User: What surface of the toxin RelE does this nanobody cover?

The target sequence is: MENYKPYFAPEFLKQTEKHQHLKKILAKKVRLLCENPYANCKSELLVGELKGLRSARVTKSFRIIFTICEECRNRKFQNLVGCSNTICKEMDLKTTIFLTFGTHDMAYSKKPSIK

The starting nanobody is: EVQLQASGGGLVQAGGSLRLSCAASGRTFGVIQMAWFRQAPGKEREFVTAIRWSGSDTSYTDSVKGRFTISRDNAKNTVYLEMNSLKPEDTAVYYCATTYMNPFEVVERAEEYNYWGQGTQVTVSS

Predicted starting complex, target first:
Amino acid sequence: MENYKPYFAPEFLKQTEKHQHLKKILAKKVRLLCENPYANCKSELLVGELKGLRSARVTKSFRIIFTICEECRNRKFQNLVGCSNTICKEMDLKTTIFLTFGTHDMAYSKKPSIK
Amino acid sequence: EVQLQASGGGLVQAGGSLRLSCAASGRTFGVIQMAWFRQAPGKEREFVTAIRWSGSDTSYTDSVKGRFTISRDNAKNTVYLEMNSLKPEDTAVYYCATTYMNPFEVVERAEEYNYWGQGTQVTVSS
């Protein structure tokens, strides 16, 4: 019953290797964010330098930074995530783009990239 | 959608070698695991090997360990299966498959693979 396809940026995958103890809860949260990336996992729009992206709660201290392709295109955040016109055109609009995850301070400290 | 084309099968004598290729085309970004499965006549499709996006995380079914090697060329969106010391029991149609849903571990269950190729026949004569 998943409405959105996932895309996992290399940085997100790198973080999954560092935090293998979270793999089961991350799998559940990824599934929920593919079912409803606007409402599930306490999805919320970010402010400041990451304005336009979203965070989702994994645990009390861990967050996923992500965006939704349709939202990114409508609000023209492609440059923020480093998505070229070619890559952006090839993604389905109903794609949840998982950019990174980590503890609250660490997840917000880096500029995210789709590459 | 992702399209997979498996190739490199054929007839080979026992003890011989083959190299299979599986090329992915279409919307290939986000493909995070590629795997080989095989199906012998009258048997269920079985897991052979898989490789994660990193290229270093691999898994092999016990009967092929030491004889088969999977590798990945991300620039070409292609995986290879080097099959050495082939046995008549390796005779099967070999299918490549891919999934984009689970980046967290190697997936060995066929039900979790989203896209499948048509397969390539490998026949090992005694």
């Amino acid at each position: 019953m998943e409405n959105y396809k996932p895309y996992f940026a290399p940085e997100f995958l790198k973080q999954t290797e560092k935090h293998q103890h979270l793999k089961k809860i991350l799998a559940k949260k990824v599934r929920l964010l593919c079912e409803n990336p606007y409402a599930n996992c306490k999805s919320e729009l970010l402010v400041g330098e990451l304005k336009g992206l979203r965070s989702a709660r994994v645990t009390k201290s861990f967050r996923i930074i992500f965006t939704i392709c349709e939202e990114c295109r409508n609000r023209k955040f492609q440059n923020l995530v480093g998505c070229s016109n070619t890559i952006c055109k090839e993604m389905d609009l109903k794609t949840t783009i998982f950019l990174t995850f980590g503890t609250h301070d660490m997840a917000y400290s880096k500029k995210p990239s789709i590459k | 959608e992702v399209q997979l084309q498996a190739s490199g099968g054929g007839l080979v004598q026992a003890g011989g070698s083959l190299r299979l290729s599986c090329a992915a085309s279409g919307r290939t970004f986000g493909v995070i695991q590629m795997a080989w499965f095989r199906q012998a006549p009258g048997k269920e499709r079985e897991f052979v090997t898989a490789i994660r996006w990193s290229g270093s995380d691999t898994s092999y079914t016990d009967s092929v360990k030491g004889r088969f090697t999977i590798s990945r060329d991300n620039a070409k969106n292609t995986v290879y299966l080097e099959m050495n010391s082939l046995k008549p029991e390796d005779t099967a149609v070999y299918y490549c498959a891919t999934t984009y849903m689970n980046p967290f571990e190697v997936v060995e269950r066929a039900e979790e693979y989203n896209y499948w190729g048509q397969g390539t026949q490998v026949t090992v004569s005694s």

Expert: It covers a strand and neighbouring helices, where hydrophobic target residues such as F8, L13 and V30 lie among charged ones such as E17 and K23. CDR1 lies by the target's Y7 and F8, CDR2 by L13 and E17, and CDR3 reaches from the strand to the helices. Numbering is sequential along each chain, not by an antibody scheme. Every structure and effect on binding here is a computed prediction, not a measurement.

User: Is the nanobody double substitution R27H and P103R deleterious to binding?

Expert: Yes, it is predicted to be severely deleterious. R27 in CDR1 only grazes the target's E90, whereas P103 in CDR3 rests on the target's F8 and L13. The variant has no reliable pose. A charge on that hydrophobic patch is a plausible cause, though the two substitutions cannot be separated.

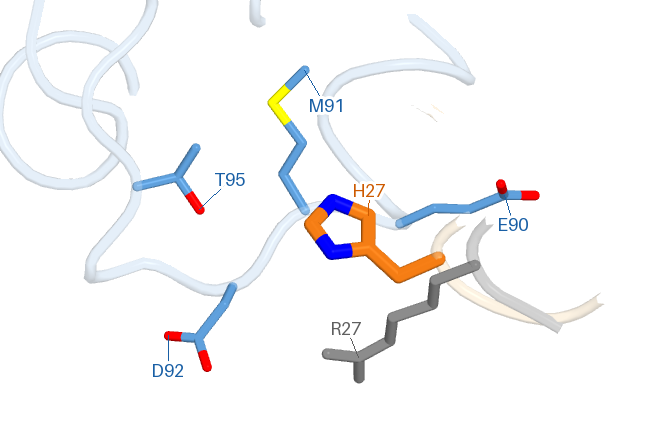
R27H near the target's E90, M91 and D92, with the old side chain gray, the new one orange and target residues blue. These views use one predicted model apiece and draw its polar contacts as dashes; the text goes by what most predictions agree on, which may be fewer bonds.

User: Do Y100K and F104R leave binding intact?

Expert: No, predicted binding is greatly impaired. In CDR3, Y100 lies against the target's K5 and P6, and F104 nestles among its T16, K23, L26, A27 and V30. The variant cannot be placed with confidence. Both rings become positive side chains near target lysines, probably trading packing for repulsion.

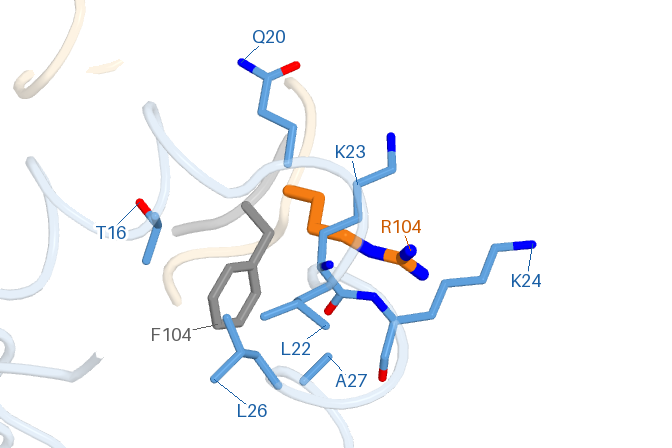
F104R laid onto the earlier design's pose, near the target's T16, K23, L26 and A27.

User: Explain what W53R with P103V does to binding.

Expert: It impairs predicted binding. W53 in CDR2 covers the target's L13 and E17, and P103 also touches L13. Arginine could in principle pair with E17, but no dependable pose emerges. Losing the broad ring, the rigid proline or both may be responsible.

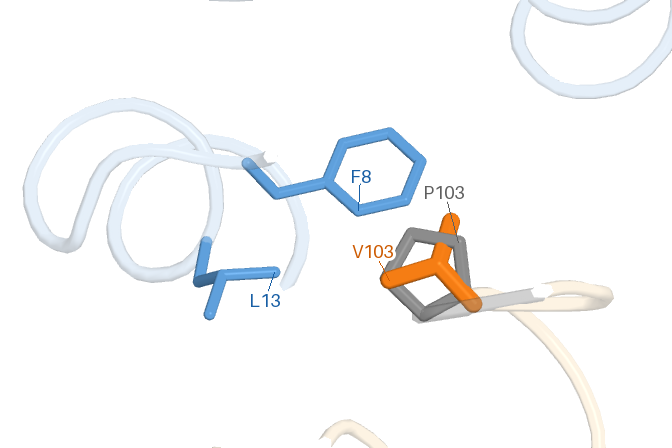
P103V beside the target's F8 and L13.

User: Are R52W and W53L deleterious?

Expert: Yes, according to the prediction, and the pose becomes uncertain. R52 in CDR2 forms a salt bridge with the target's E17, which tryptophan cannot do, and leucine offers L13 less surface than W53 does. The starting sequence remains the working design.

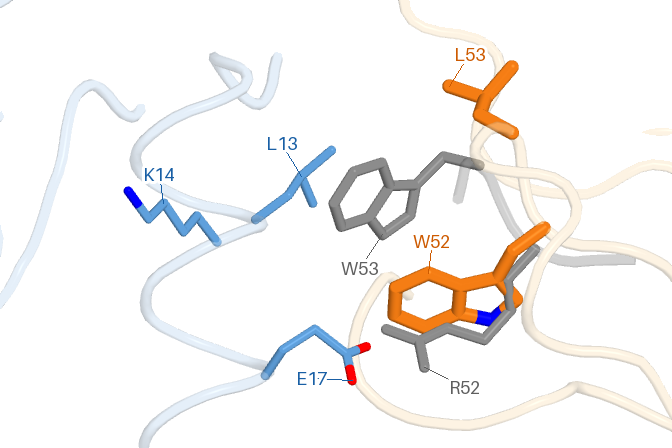
R52W and W53L near the target's L13, K14 and E17.

User: Does binding survive Y100F with F104L?

Expert: No, it is expected to suffer badly, and no trustworthy pose remains. Position 100, by the target's K5 and P6, loses only a hydroxyl, while 104 loses its ring between the helices. That makes F104L the likelier culprit, without isolating it.

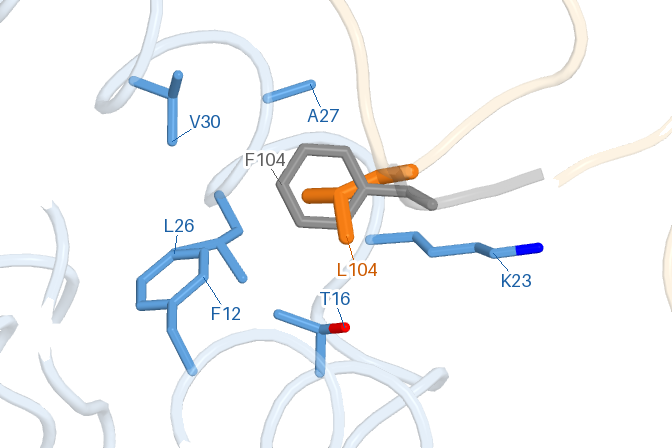
F104L among the target's F12, T16, K23, L26, A27 and V30.

User: What do G30R and Y100L do to binding?

Expert: They enhance predicted binding, and this variant becomes the working design. G30 in CDR1 only brushes the target's Y7, and R30 finds no lasting partner. L100 keeps the target's P6 but releases K5. The pose shifts: the nanobody's M101 reaches C34, and its E105 lies against K23 and forms a salt bridge with K24, while its F29 leaves Y7 and M91. The gain may come from this reseating of CDR3.

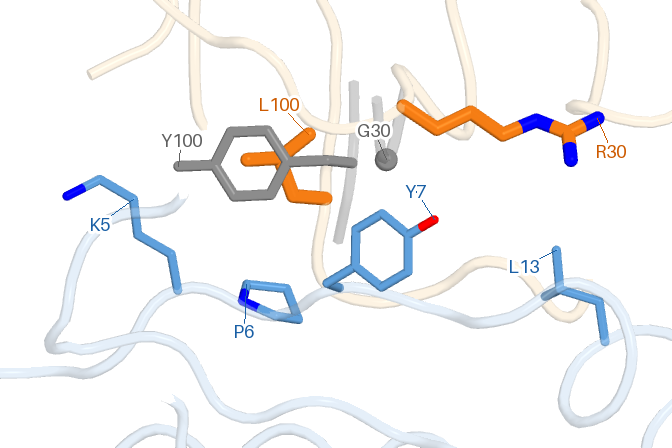
G30R and Y100L near the target's K5, P6 and Y7.

User: Is the next step, M101Y with P103M, deleterious?

Expert: Yes, heavily so in the model. In the working design, M101 fits against the target's P6 and C34, and P103 against F8 and L13. The variant has no convincing placement. Both replacements are largely hydrophobic, so shape or loop stiffness probably matters too.

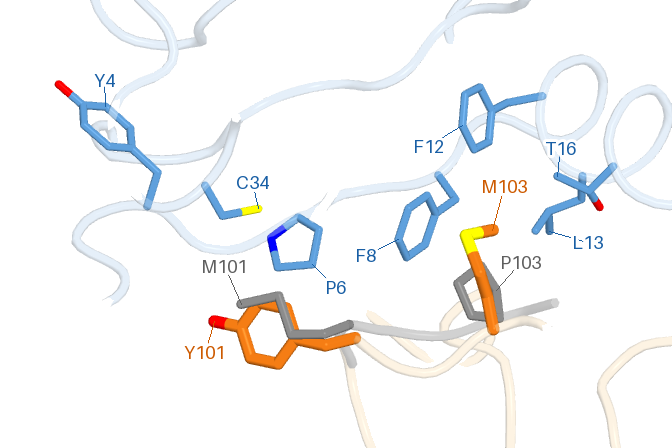
M101Y and P103M near the target's P6, F8, L13 and C34.

User: Do W53Y and A110P leave binding intact?

Expert: No, they weaken predicted binding. Y53 keeps the target's L13 but loses E17, while position 110 in CDR3 stays off the target. The nanobody's F29 regains Y7, but its E105 loses both K23 and K24. The smaller ring may cover too little, or the new proline may disturb CDR3.

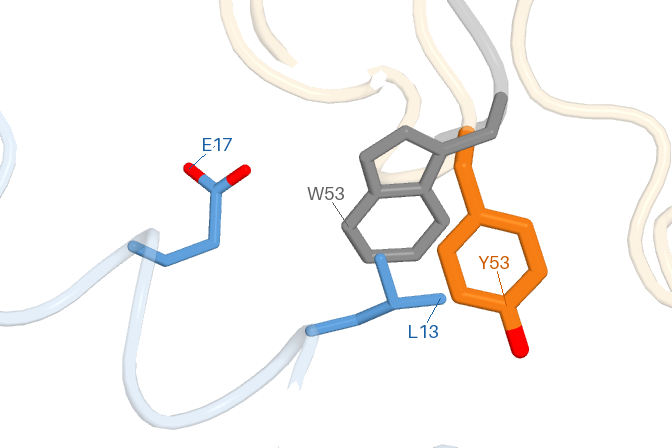
W53Y beside the target's L13 and E17.

User: Explain the effect of L100I with P103L.

Expert: Computed binding falls. I100 still touches the target's P6, but L103 holds F8 without L13. The nanobody's F104 loses F12 and V30, and its E105 slips off K23, although its T28 picks up M91. The CDR3 tip seems less well seated.

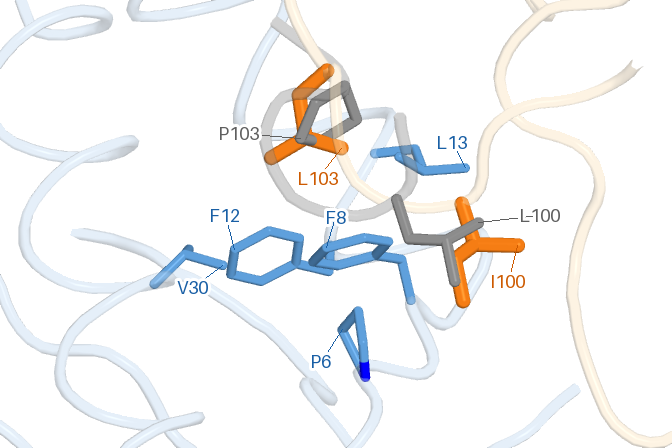
L100I and P103L near the target's P6, F8, L13 and V30.

User: Are F104L and E105Q deleterious?

Expert: Yes, the predicted loss is large, with no credible pose. Leucine replaces the ring in the pocket formed by the target's F12, T16, K23, L26, A27 and V30, and neutral glutamine cannot keep the salt bridge to K24. Either could contribute.

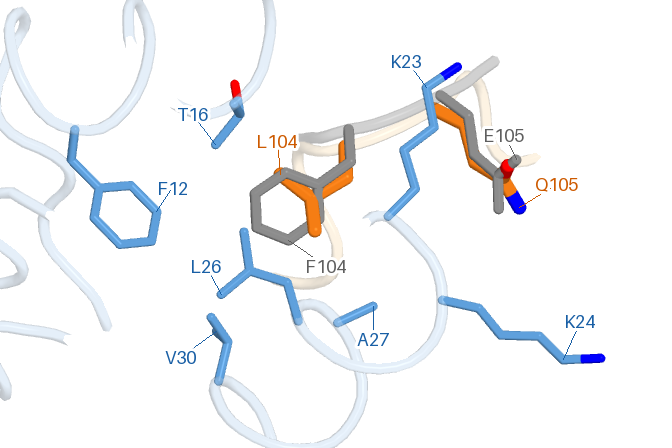
F104L and E105Q near the target's F12, K23, K24 and V30.

User: Is binding preserved with R30K and M101I?

Expert: No, it is predicted to weaken. Neither residue at 30 holds the target steadily. I101 keeps the target's P6 but not C34, and the nanobody's E105 loses its bridge to K24. Branched isoleucine may lack the reach of methionine.

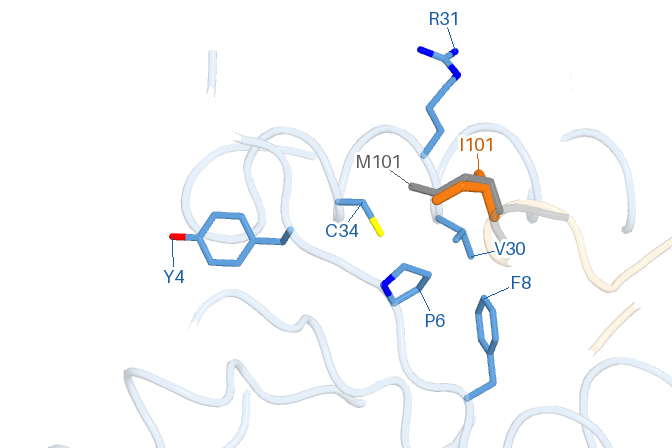
M101I near the target's P6, R31 and C34.

User: What do T28S and P103L do?

Expert: They impair modelled binding. In CDR1, S28 gains the target's M91, which T28 does not hold, and I32 gains L13. But L103 again loses L13, F104 loses F12 and V30, and E105 loses K23. The same losses in both P103L variants suggest that proline helps position its neighbours.

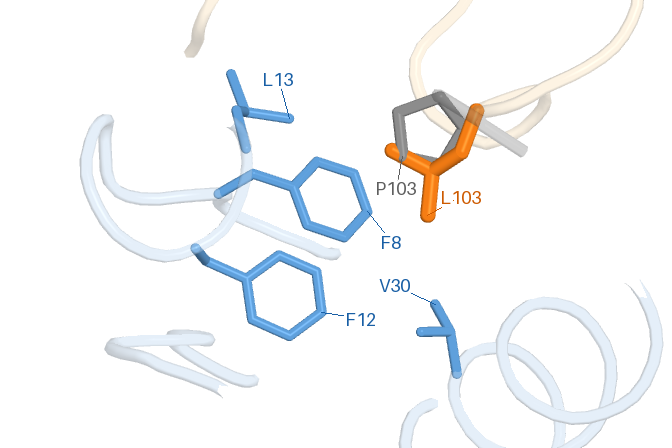
P103L near the target's F8, F12, L13 and V30.

User: Is F29I with E105D deleterious?

Expert: Yes, strongly, by the prediction. Position 29 has no stable contact before or after. The shorter D105 forms its salt bridge with the target's K23 instead of K24, and the nanobody's L100 comes off P6. Acid length may matter, though these changes do not fully explain so large a drop.

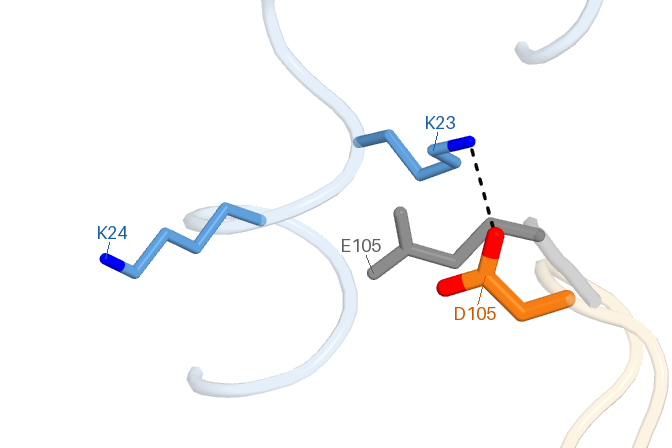
E105D beside the target's K23 and K24.

User: Do F104I and E105R leave binding intact?

Expert: No, expected binding drops sharply and the placement is unreliable. The target's helical pocket loses its aromatic occupant, and a positive charge replaces the acid facing its K23 and K24, where repulsion is likely.

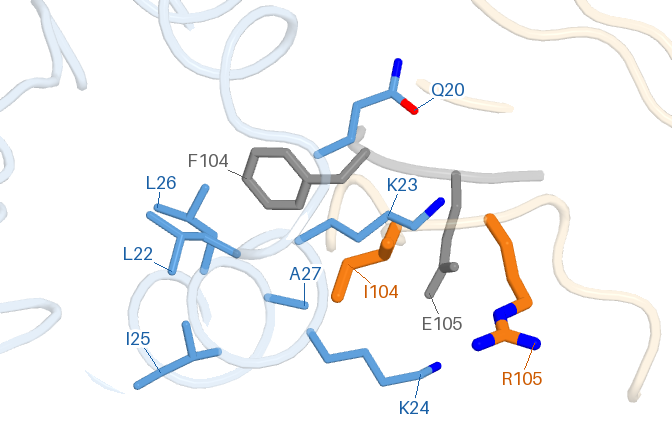
F104I and E105R laid onto the earlier design's pose, near the target's K23, K24, L26 and A27.

User: Explain what L100R with F104I does.

Expert: It greatly impairs predicted binding, leaving no well-defined pose. Arginine brings charge to a nonpolar contact with the target's P6, close to K5. Isoleucine at 104 probably cannot fill the pocket as a flat ring does.

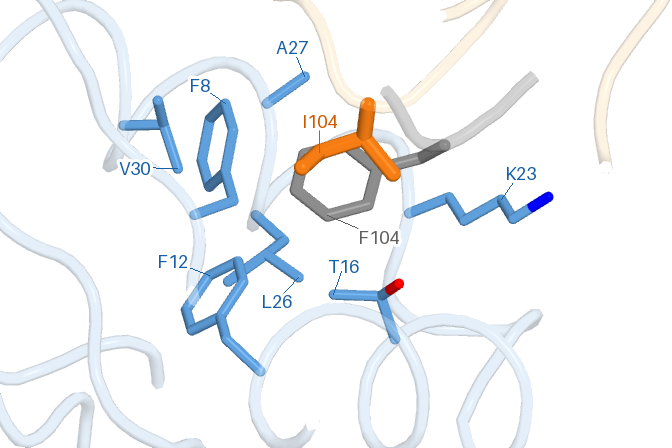
F104I among the target's F8, F12, T16, L26 and V30.

User: Are N102Y and F104V deleterious?

Expert: Yes, severely in the prediction, and the pose is again unresolved. N102 in CDR3 only skims the target's A27, and valine is much smaller than the pocket's phenylalanine. A ring at 102 apparently does not compensate for losing the one at 104.

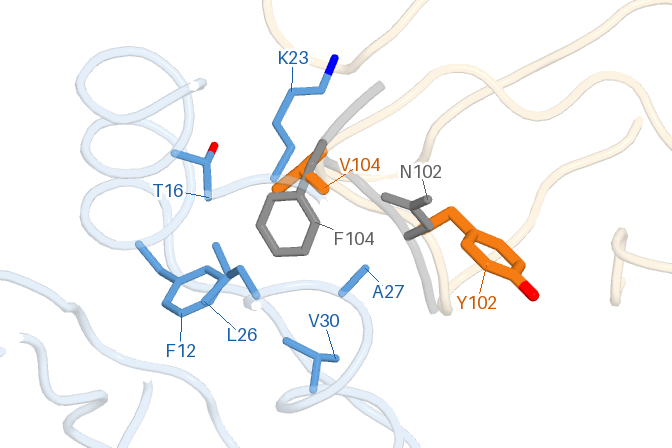
N102Y and F104V near the target's T16, K23, A27 and V30.

User: Do F29W and S54T leave binding intact?

Expert: Yes, and they greatly improve predicted binding, giving a new working design. Neither old residue holds the target steadily. Now W29 lies against the target's Y7, and T54 in CDR2 just reaches E17. The nanobody's R27 forms a salt bridge with D92 and its R30 meets K5, although its E1 comes near the like-charged D92. The larger ring plausibly anchors CDR1, but a share for T54 cannot be excluded.

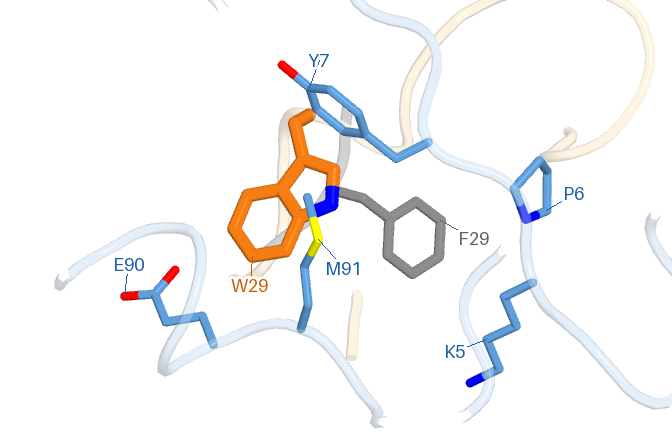
F29W near the target's Y7, E90 and M91.

User: Explain what Q33N and T99S do to binding.

Expert: They enhance predicted binding and are carried forward. Both shorten a side chain, in CDR1 and CDR3 respectively, and neither position engages the target before or after. The nanobody's D57 no longer sits near the target's E17, which may ease repulsion, while its E105 loses K23. Any benefit is probably indirect.

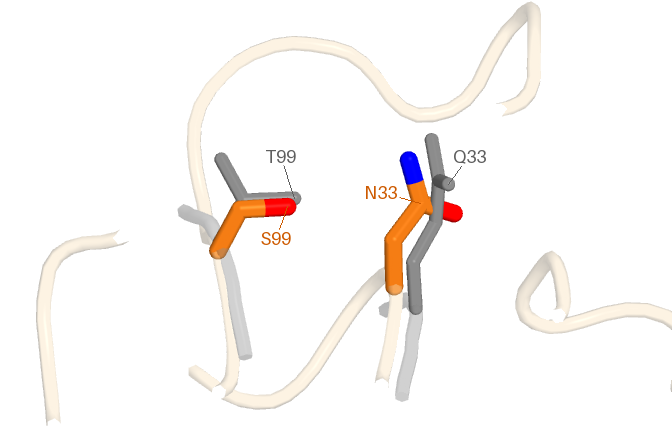
Q33N and T99S, with no target residue close enough to be drawn.

User: Which design is best overall, and what does this target want?

Expert: The best carries F29W, G30R, Q33N, S54T, T99S and Y100L. It has a confidently modelled interface and is predicted to bind far better than the start.

Its sequence is: EVQLQASGGGLVQAGGSLRLSCAASGRTWRVINMAWFRQAPGKEREFVTAIRWTGSDTSYTDSVKGRFTISRDNAKNTVYLEMNSLKPEDTAVYYCATSLMNPFEVVERAEEYNYWGQGTQVTVSS

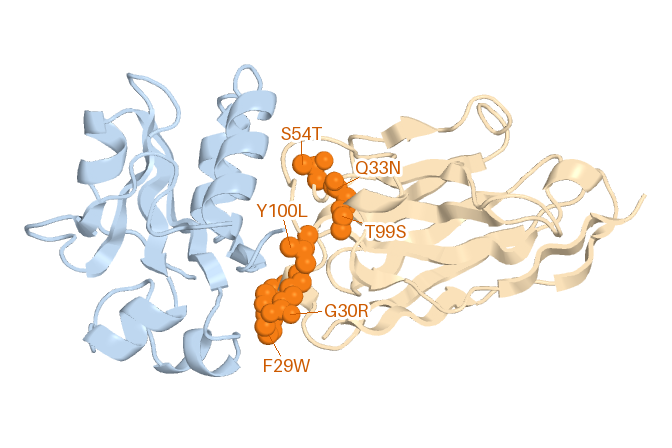
The whole final complex, with the target pale blue, the nanobody pale orange and side chains that differ from the start as orange spheres.

The predictions favor a hydrophobic CDR3 core: phenylalanine at 104 in the helical pocket, proline at 103 on the target's F8 and L13, flexible methionine at 101 reaching P6, R31 and C34, and leucine at 100 on P6. On either side they favor tryptophans, at 53 over L13 and E17 and at 29 against Y7, E90 and M91, with I32 on F8.

Around that core, the favored design pairs charges: its R52 with the target's E17, R27 and R30 with D92, E105 with K24, E112 with R31, and E1 with K5.

The predictions argue against replacing F104 or P103, shrinking W53, removing the charge of R52, putting positive residues at 100, or shortening, neutralizing or reversing E105. Because every substitution comes paired with another, these preferences are inferences, firmest at 103 and 104, where varied replacements all accompany weaker predicted binding.